Researcher: A tryptophan on a helix, with lysines nearby, marks this site on COP9 signalosome complex subunit 3 (csn3) from Dictyostelium discoideum. The binder is an antibody Fv.

The target sequence is AFKKYKKAIEAFKFVITAPASALSAITVEAYKKYLIVYLIQFGSVQHFPKCTPAVVQRNIKSHCKPYTEFVQSFSNGNINDIMNKASSGAEFFQKDSNWGLVKLSIKSTYRRNIKKLTQTFMTLSINDIAEKVSLPKAKAEQFVLKMIEEGEIFATINQKDGMVTFDECFE

The starting design is VH: EVQLVQSGAEVKKPGESLKISCKGSGYSFTSAWLGWVRQMPGKGLDWIGIIYPGDSDTNYSPSFQGQVTMSVDKSITTAYLQWNSLKASDTAMYYCARLDYMDYGYFDYWGQGTLVTVSS VL: DIQMTQSPSSLSASVGDRVTITCRASQGIANFLAWYQQKPEKAPKSLIYDASSLQSGVPSRFSGSGSGTDFTLTISSLQPEDFATYYCQQYKDYPLTFGQGTKLEIK

Computed backbone of the complex, before any changes:
Amino acid sequence: AFKKYKKAIEAFKFVITAPASALSAITVEAYKKYLIVYLIQFGSVQHFPKCTPAVVQRNIKSHCKPYTEFVQSFSNGNINDIMNKASSGAEFFQKDSNWGLVKLSIKSTYRRNIKKLTQTFMTLSINDIAEKVSLPKAKAEQFVLKMIEEGEIFATINQKDGMVTFDECFE
Amino acid sequence: EVQLVQSGAEVKKPGESLKISCKGSGYSFTSAWLGWVRQMPGKGLDWIGIIYPGDSDTNYSPSFQGQVTMSVDKSITTAYLQWNSLKASDTAMYYCARLDYMDYGYFDYWGQGTLVTVSS
Amino acid sequence: DIQMTQSPSSLSASVGDRVTITCRASQGIANFLAWYQQKPEKAPKSLIYDASSLQSGVPSRFSGSGSGTDFTLTISSLQPEDFATYYCQQYKDYPLTFGQGTKLEIK
């Protein structure tokens, strides 16, 4: 298993939960990244780590509104809502140099949706996968190949007919 | 504020090498695919390929595979299109363009173009 | 390769006219189609993506429709600045391919 972001999340939590009498810029920056990286890692939202100071909870909303709205859009799993919130916040995300992370969080939704297919189906063509997750065929193939390469899913692609056979384990 | 600024027009002879450039600014250069598109005089648009500056991954059109090389220098946010030996049929306008923010496959921002003229 | 065929190759129209340009794919591409506008001596400009979604800053007189193999770009009330060449492009599968273009000229 890849714990790609768990250490980063713990570091962000340390910054966010540090005792404070006022909201600092470092805390605001850590919180923005925390929200997005937690979403990438777990596919869900934890708005505040345990022991977040009251002064942080009370004051941070006005500095992070595009971020909290964006991560909230993942609650229903609707790709269109997620893309709309990403677009409406894009200026803020780019100014903060966080656009790359936002993009990764959207891509992580496609990865999770593809992984769910491996739990439901024994075999699907690349075209079938693309259709079910609403991606262009070329893009769906890129995701599947990358996910196999990284060990995120276990599958074999028959290059002759484009059929993907999903293996659970021990294969 | 997204800008793609391309190098200037080139006049070359057949057999010469050429490397043209596209400098990106106003966005995270390493987080978006960048494409090259050819337009021959009086003709339509031909997709050459796309490159991901973050890791230099590439996808070439079969028509251009082996004919050109795409590369990047991410330290100066610049992409390149390169020929080892130009032909007269390479005379065209060359555009760089950024893929849409979801990397689906359409281009949302375009450079101004670089005219390449190859004649004896 | 997915071939994109536009029609007409050119047309003449007057300011205020309703104009329709069509694009046909050689196989199904769902809604993975974009439209571009190119004025003489200029780079293409993105107008529409996903067949019917308007790019930011594009006037509402432009609209796109279609799914599968047959797509349409419509300009509801032609303006002087709309005289240009229009291209469709599919992004369902590689290679990415463009239609041959439709030149829209002032009458």
């Amino acid at each position: 298993a890849f714990k790609k972001y768990k250490k980063a999340i713990e570091a962000f939590k340390f910054v966010i939960t540090a005792p404070a009498s006022a909201l600092s810029a470092i805390t605001v920056e850590a919180y923005k990244k925390y929200l997005i990286v937690y979403l990438i890692q777990f596919g869900s939202v934890q708005h505040f780590p345990k022991c977040t100071p009251a002064v942080v909870q009370r004051n941070i909303k006005s500095h992070c509104k595009p971020y909290t709205e964006f991560v909230q859009s993942f609650s229903n799993g609707n790709i269109n809502d997620i893309m709309n919130k990403a677009s409406s916040g894009a200026e803020f995300f780019q100014k903060d140099s966080n656009w790359g992370l936002v993009k990764l969080s959207i891509k992580s939704t496609y990865r999770r949706n593809i992984k769910k297919l491996t739990q439901t189906f024994m075999t699907l063509s690349i075209n079938d996968i693309a259709e079910k997750v609403s991606l262009p065929k070329a893009k769906a193939e890129q995701f599947v190949l990358k996910m196999i390469e990284e060990g995120e899913i276990f599958a074999t692609i028959n290059q002759k007919d484009g059929m993907v056979t999903f293996d659970e384990c021990f294969e | 504020e997204v800008q793609l600024v391309q190098s200037g027009a080139e006049v070359k002879k057949p057999g010469e090498s050429l490397k043209i450039s596209c400098k990106g600014s106003g966005y995270s250069f390493t987080s978006a695919w960048l494409g090259w598109v050819r337009q021959m005089p009086g003709k339509g648009l031909d997709w050459i390929g796309i490159i991901y500056p973050g890791d230099s991954d590439t996808n070439y059109s079969p028509s251009f595979q082996g004919q050109v090389t795409m590369s990047v220098d991410k330290s100066i946010t610049t992409a390149y299109l390169q020929w080892n030996s130009l032909k007269a049929s390479d005379t065209a306008m060359y555009y760089c363009a950024r893929l849409d923010y979801m990397d689906y496959g359409y281009f949302d921002y375009w450079g101004q173009g670089t005219l390449v003229t190859v004649s004896s | 390769d997915i071939q994109m065929t536009q029609s007409p190759s050119s047309l003449s129209a007057s300011v205020g006219d309703r104009v329709t340009i069509t694009c046909r794919a050689s196989q199904g591409i769902a809604n993975f189609l974009a439209w571009y506008q190119q004025k003489p001596e200029k780079a293409p400009k993105s107008l529409i993506y996903d067949a019917s979604s308007l790019q930011s800053g594009v006037p509402s007189r432009f609209s796109g429709s279609g799914s599968g193999t047959d797509f349409t770009l419509t300009i509801s009330s032609l303006q002087p600045e709309d005289f240009a060449t229009y291209y469709c492009q599919q992004y369902k599968d590689y290679p990415l391919t463009f239609g041959q273009g439709t030149k829209l000229e002032i009458k």

Modeller: All structures and binding effects here are computed, not measured. Numbering runs sequentially along each chain. Binder residues are marked heavy or light; all others are the target's.

Researcher: Heavy Asn59 in CDR-H2 hydrogen-bonds to Gln142, and light Lys92 in CDR-L3 pairs backbones with Lys137. Is a candidate with heavy Asn59→Tyr and light Lys92→Asn a tighter or looser binder?

Modeller: Far tighter, by prediction, so it becomes the incumbent, the design on which later swaps build. The tyrosine keeps the Gln142 bond and adds packing, while the asparagine bonds to the backbones of Lys137 and Ala138. Removing a positive charge beside Lys137 may also help, but neither swap can take the credit alone.

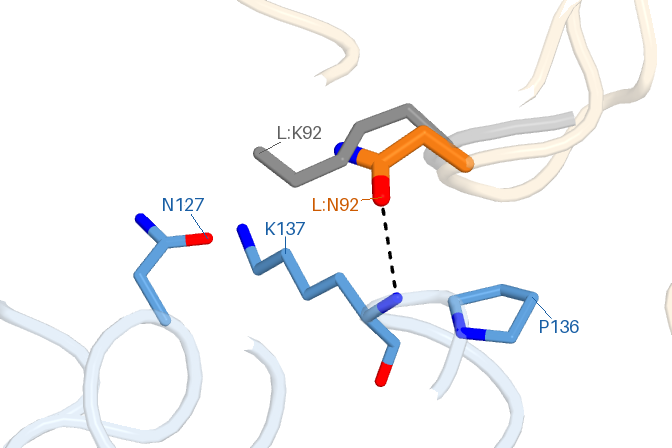
Light Lys92→Asn, with the old side chain gray, the new one orange, and target Asn127, Pro136 and Lys137 blue. Throughout, dashed lines are the polar contacts of just the one model drawn; the text goes by what most predictions agree on, which may be fewer bonds.

Researcher: Light Phe32 in CDR-L1 rests on Leu135 and Pro136. Might light Phe32→Thr bind more poorly?

Modeller: Yes, much poorer binding is expected, and the incumbent stays. No reliable pose emerges, so I can only infer that threonine is too small to cover this target loop.

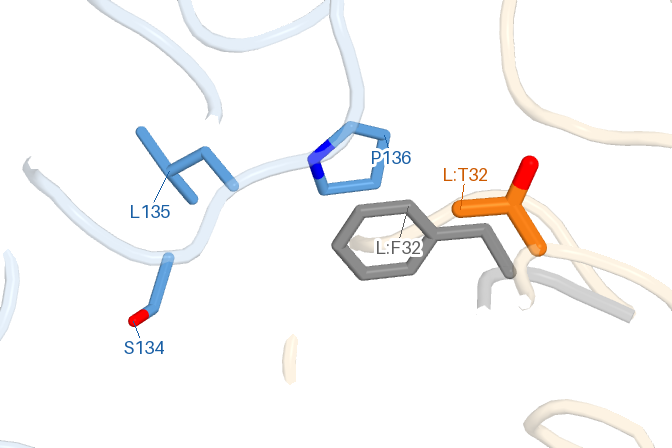
Light Phe32→Thr beside target Ser134, Leu135 and Pro136.

Researcher: Heavy Asp103 in CDR-H3 forms a salt bridge with Lys103, and its backbone bonds to Lys139. Does heavy Asp103→Glu raise, lower or preserve binding?

Modeller: It preserves predicted binding and is not kept. The longer side chain also reaches Lys107, but losses elsewhere, including heavy Tyr59's bond to Gln142, may offset that.

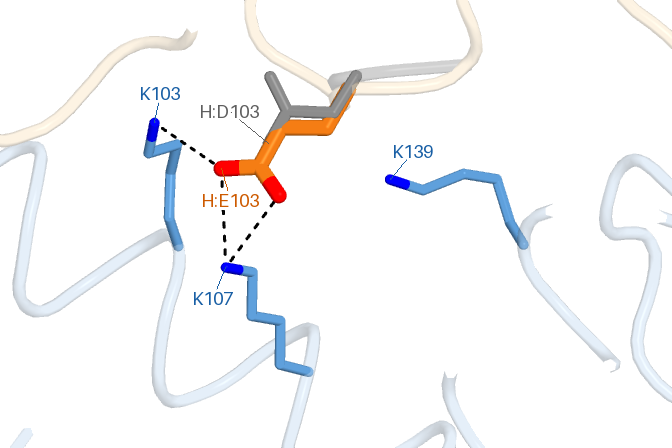
Heavy Asp103→Glu among target Lys103, Lys107 and Lys139.

Researcher: Back at the ring lying on Leu135 and Pro136, is binding gained or reduced with light Phe32→Tyr?

Modeller: Slightly gained in the model, making this the incumbent. The ring keeps its packing and adds a hydrogen bond to the Leu135 backbone, the likely source of the gain.

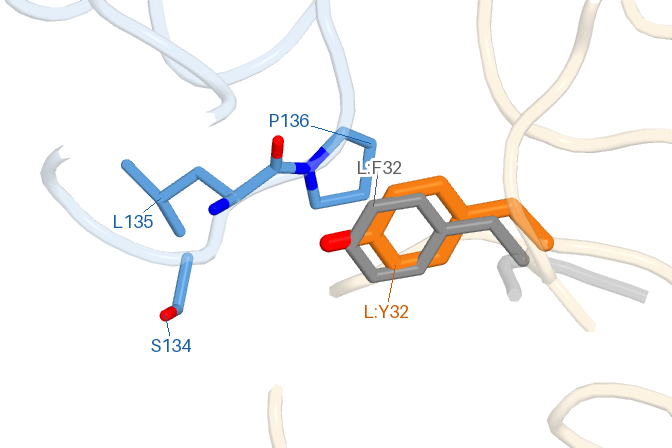
Light Phe32→Tyr beside target Ser134, Leu135 and Pro136.

Researcher: Does light Tyr32→Ile, replacing that ring and its hydroxyl, make the binder less effective?

Modeller: Yes, it is predicted to be far less effective, so tyrosine stays. The model cannot place this candidate with confidence. Perhaps a branched side chain covers the proline less well than a flat ring.

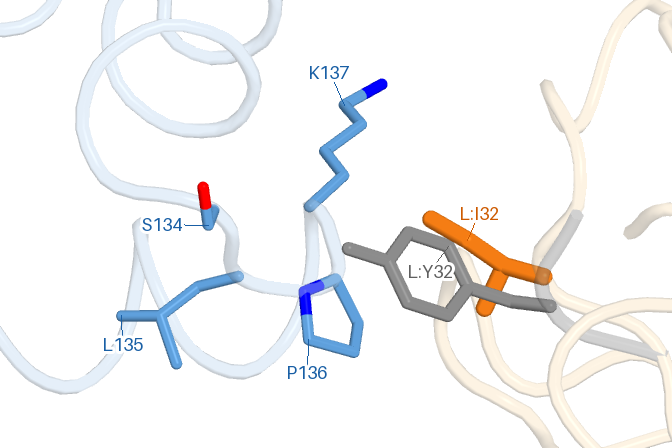
Light Tyr32→Ile along the target stretch from Ser134 to Lys137.

Researcher: Heavy Tyr101 in CDR-H3 leans on the tryptophan, Trp99, while heavy Asp103 pairs with Lys103. Is binding tighter or looser with heavy Tyr101→Asn and heavy Asp103→Glu?

Modeller: Neither; computed affinity roughly matches the incumbent, which stays. Asparagine still touches Trp99, and glutamate again adds Lys107. Heavy position 101 may not need a ring, although the paired swap could mask a cost.

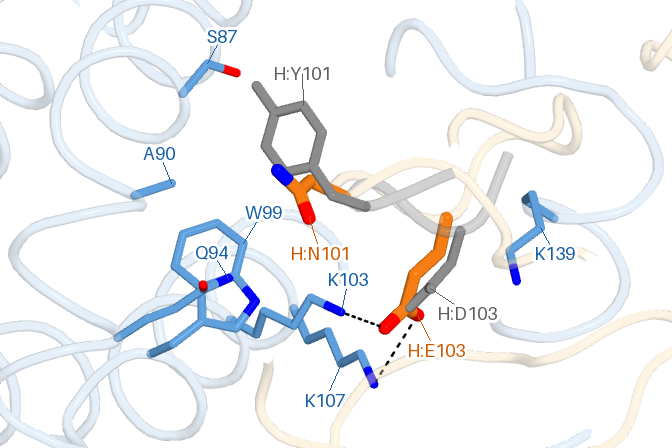
Heavy Tyr101→Asn and heavy Asp103→Glu with target Trp99, Lys103, Lys107 and Lys139.

Researcher: Might heavy Tyr101→Leu with light Tyr32→Ile bind more poorly? The first tyrosine touches Trp99, the second Leu135 and Pro136.

Modeller: No, similar binding is expected, and neither is adopted. Leucine contacts Ala90, Glu91, Gln94 and Trp99, while isoleucine retains only Pro136. Since that isoleucine fares so badly alone, the leucine apparently compensates, perhaps through broader heavy-chain contact around Gln94.

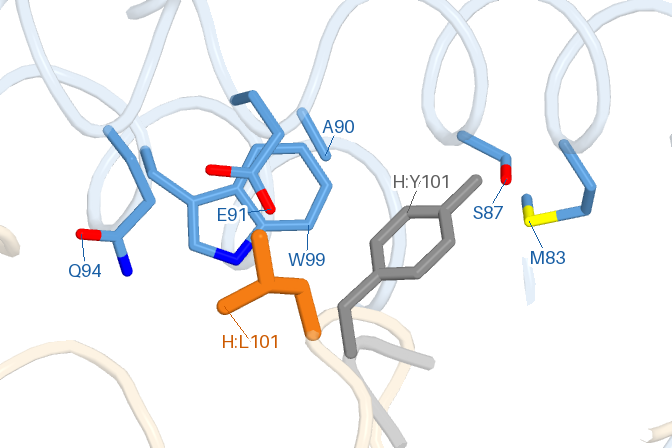
Heavy Tyr101→Leu near target Ala90, Glu91, Gln94 and Trp99.

Researcher: Heavy Ala32 in CDR-H1 only grazes Lys103, and heavy Tyr101 sits against Trp99. Do heavy Ala32→Tyr and heavy Tyr101→Phe together raise, lower or preserve binding?

Modeller: They raise predicted binding, and both are carried forward. The new tyrosine hydrogen-bonds to Trp99. Phenylalanine settles among Met83, Trp99, Lys103 and Ile106, with its backbone bonded to Lys103. Fuller coverage around the tryptophan probably helps, though each swap's share is unknown.

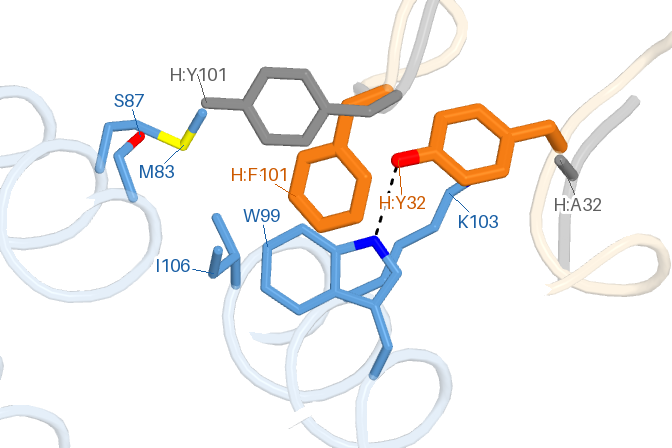
Heavy Tyr101→Phe and heavy Ala32→Tyr with target Met83, Trp99, Lys103 and Ile106.

Researcher: Heavy Tyr104 in CDR-H3 bonds to Tyr110 and touches Leu135 and Pro136; light Ala30 in CDR-L1 has no lasting contact. Is binding gained or reduced with heavy Tyr104→Asp and light Ala30→Val?

Modeller: Neither; the prediction is about unchanged, and the incumbent holds. Aspartate keeps only Pro136, and valine finds no regular partner. The contacts do not clearly explain this tolerance.

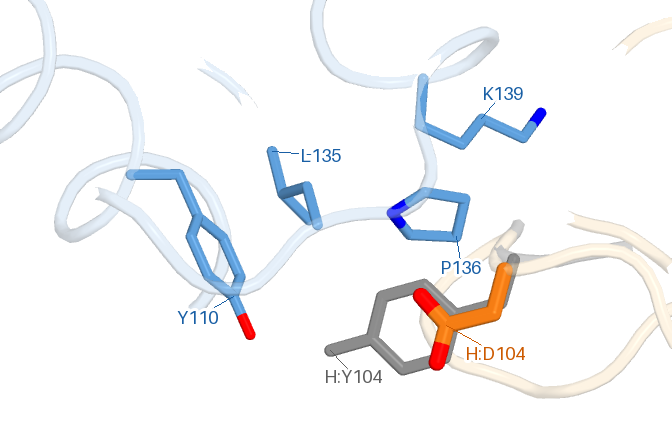
Heavy Tyr104→Asp near target Tyr110, Leu135, Pro136 and Lys139.

Researcher: Take that idle alanine and the tyrosine on Leu135 and Pro136. Do light Ala30→Thr and light Tyr32→Leu make the binder less effective?

Modeller: Yes, far less effective as modelled, so both are dropped. Threonine makes no consistent contact, while leucine keeps Pro136 but loses Leu135. I suspect the missing ring, given the earlier single swaps there, but this pair does not isolate it.

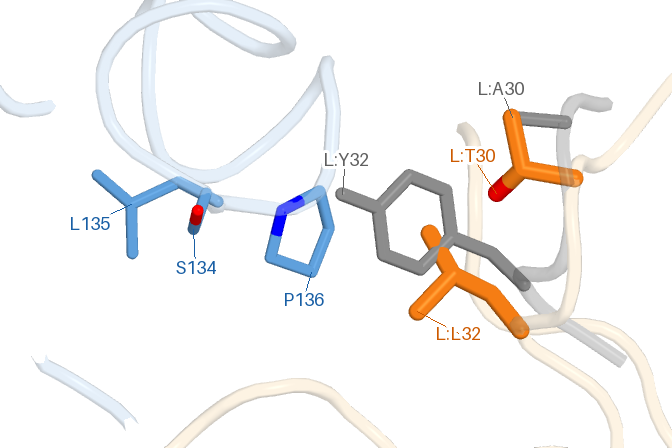
Light Tyr32→Leu and light Ala30→Thr beside target Ser134, Leu135 and Pro136.

Researcher: Heavy Tyr32 bonds to Trp99, and light Asn92 to the backbones of Lys137 and Ala138. Is a candidate with heavy Tyr32→Asp and light Asn92→Phe tighter or looser than the incumbent?

Modeller: Looser, by prediction, and it is set aside. Aspartate trades the Trp99 bond for a salt bridge with Lys103. Phenylalanine keeps the backbone pairing and lies against Lys137, but lacks asparagine's side-chain bond. Either lost hydrogen bond could be responsible.

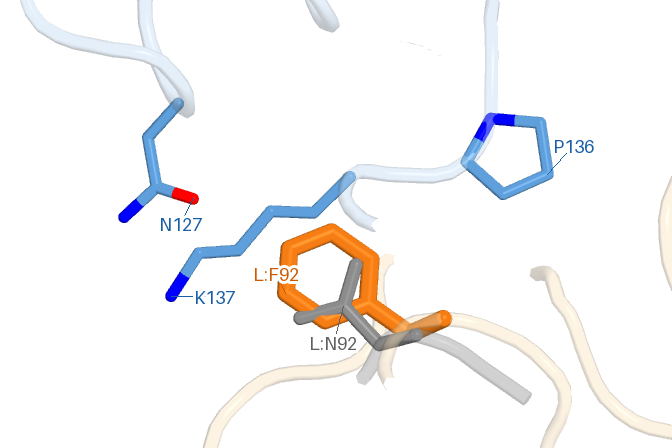
Light Asn92→Phe near target Asn127, Pro136 and Lys137.

Researcher: Heavy Ser31 in CDR-H1 bonds through its backbone to Lys103, and light Ala30 remains unengaged. Might heavy Ser31→Asp with light Ala30→Arg bind more poorly?

Modeller: No, slightly better binding is expected, and this becomes the incumbent. Aspartate keeps that bond and adds one to the Gly100 backbone. Arginine stretches along Glu131 and bonds to the Leu135 backbone. Either addition might explain the small gain.

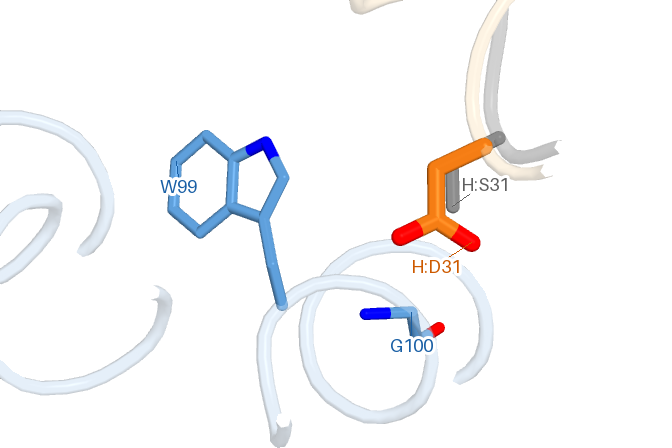
Heavy Ser31→Asp beside target Trp99 and Gly100.

Researcher: Heavy Phe101 now contacts Trp99 and Lys103. Does heavy Phe101→Trp raise, lower or preserve binding?

Modeller: It preserves computed binding, so phenylalanine stays. The larger ring reaches Met83, Ala86 and Ile106, but neighbouring heavy Met102 loses Ile106, suggesting that packing is merely redistributed.

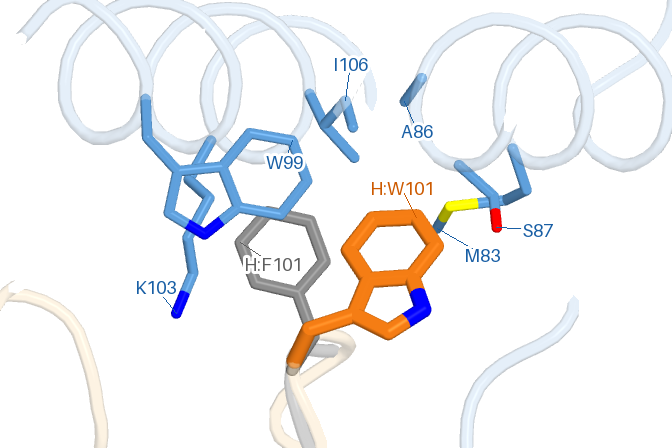
Heavy Phe101→Trp among target Met83, Ala86, Trp99 and Ile106.

Researcher: That phenylalanine also bonds to Lys103 through its backbone. Is binding gained or reduced with heavy Phe101→Leu?

Modeller: Neither; predicted binding is much the same, and the swap is not kept. Leucine leaves Lys103 and rests on Gln94 and Trp99. Every side chain tried here touches Trp99, which may explain the latitude.

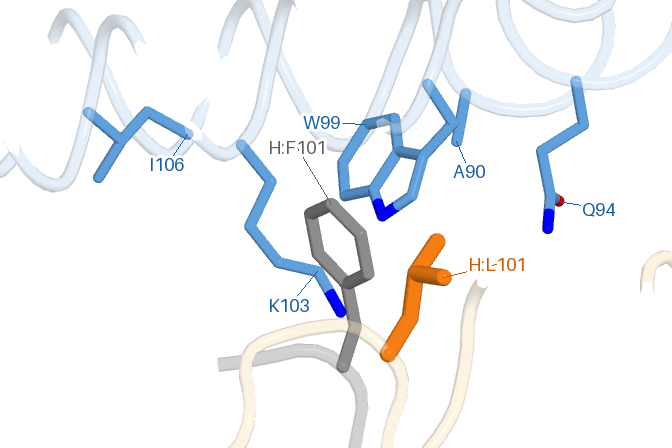
Heavy Phe101→Leu near target Gln94, Trp99 and Lys103.

Researcher: Heavy Met102 in CDR-H3 lies against Met83 and Ile106. Does heavy Met102→Phe make the binder less effective?

Modeller: No, it is predicted to be more effective and becomes the incumbent. Phenylalanine keeps both contacts and adds Ala86, while heavy Phe101 gains Val102 and heavy Tyr104 gains Met83. A rigid ring plausibly fills this hydrophobic patch between helices better than flexible methionine.

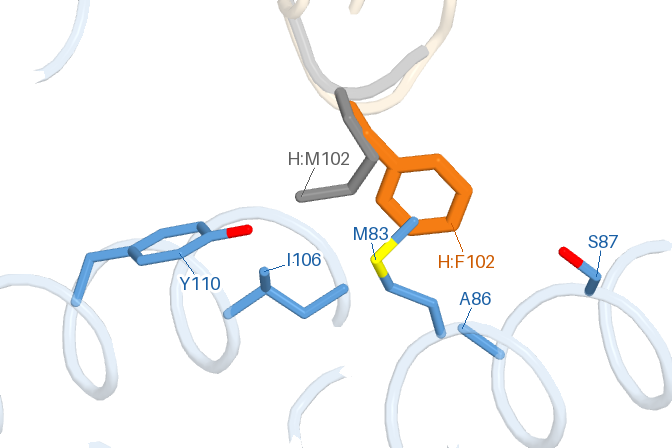
Heavy Met102→Phe among target Met83, Ala86, Ile106 and Tyr110.

Researcher: Heavy Tyr32 both touches and bonds to Trp99. Light Tyr94 in CDR-L3 covers Ala138 and bonds to Lys139 and Gln142. Is binding tighter or looser with heavy Tyr32→Phe and light Tyr94→Asp?

Modeller: Looser in the model, so both tyrosines stay. The replacements still touch Trp99 and Ala138 respectively, but the hydrogen bonds disappear, and heavy Phe101 loses Val102 and Lys103. The hydroxyls probably matter, though I cannot separate the two.

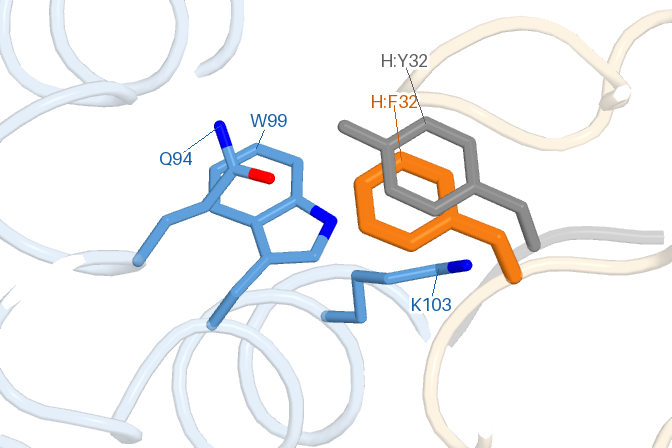
Heavy Tyr32→Phe beside target Gln94, Trp99 and Lys103.

Researcher: Light Arg30 lies along Ala130 and Glu131 and bonds to the Leu135 backbone. Might light Arg30→Ile bind more poorly?

Modeller: No, similar binding is expected, and arginine stays. Isoleucine only brushes Glu131, which suggests that the arginine's contacts contribute little.

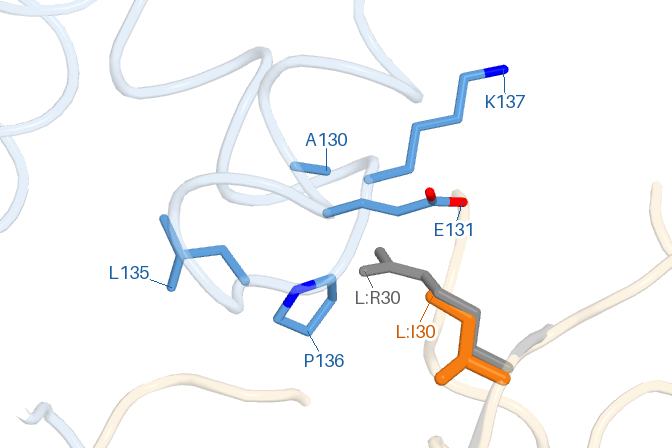
Light Arg30→Ile near target Ala130, Glu131 and Leu135.

Researcher: Which candidate ranks highest overall?

Modeller: The one with heavy Asp31, Tyr32, Tyr59, Phe101 and Phe102, and light Arg30, Tyr32 and Asn92. It is predicted to bind far better than the start, with a confidently modelled interface.

Its sequence is VH: EVQLVQSGAEVKKPGESLKISCKGSGYSFTDYWLGWVRQMPGKGLDWIGIIYPGDSDTYYSPSFQGQVTMSVDKSITTAYLQWNSLKASDTAMYYCARLDFFDYGYFDYWGQGTLVTVSS VL: DIQMTQSPSSLSASVGDRVTITCRASQGIRNYLAWYQQKPEKAPKSLIYDASSLQSGVPSRFSGSGSGTDFTLTISSLQPEDFATYYCQQYNDYPLTFGQGTKLEIK

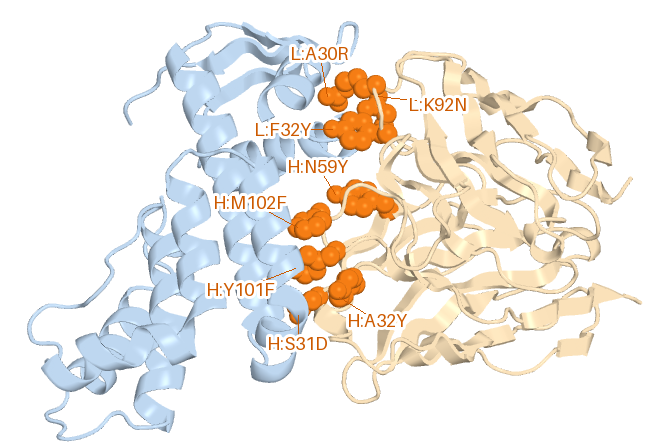
The whole final complex, with the target pale blue, the binder pale orange, and side chains that differ from the start as orange spheres.

Researcher: What does this target want from a binder?

Modeller: Around Trp99, the predictions favor phenylalanine at heavy 102 against Met83, Ala86 and Ile106, and, on evidence from paired swaps, a hydrogen-bonding tyrosine at heavy 32. Heavy 101 accepts phenylalanine, tryptophan or leucine, and either acid at heavy 103 can pair with target Lys103.

From Leu135 to Gln142, they favor an aromatic ring at light 32, with tyrosine slightly ahead. Asparagine at light 92 and tyrosines at light 94 and heavy 59 are also favored, though only tested alongside other swaps. Light 30 and heavy 104 appear tolerant.

The predictions argue against small or aliphatic side chains at light 32, tolerated only in the candidate with heavy Leu101. They also disfavor giving up the side-chain hydrogen bonds of heavy 32 together with those of light 92 or light 94. An extra salt bridge to the target's lysines does not by itself promise better predicted binding.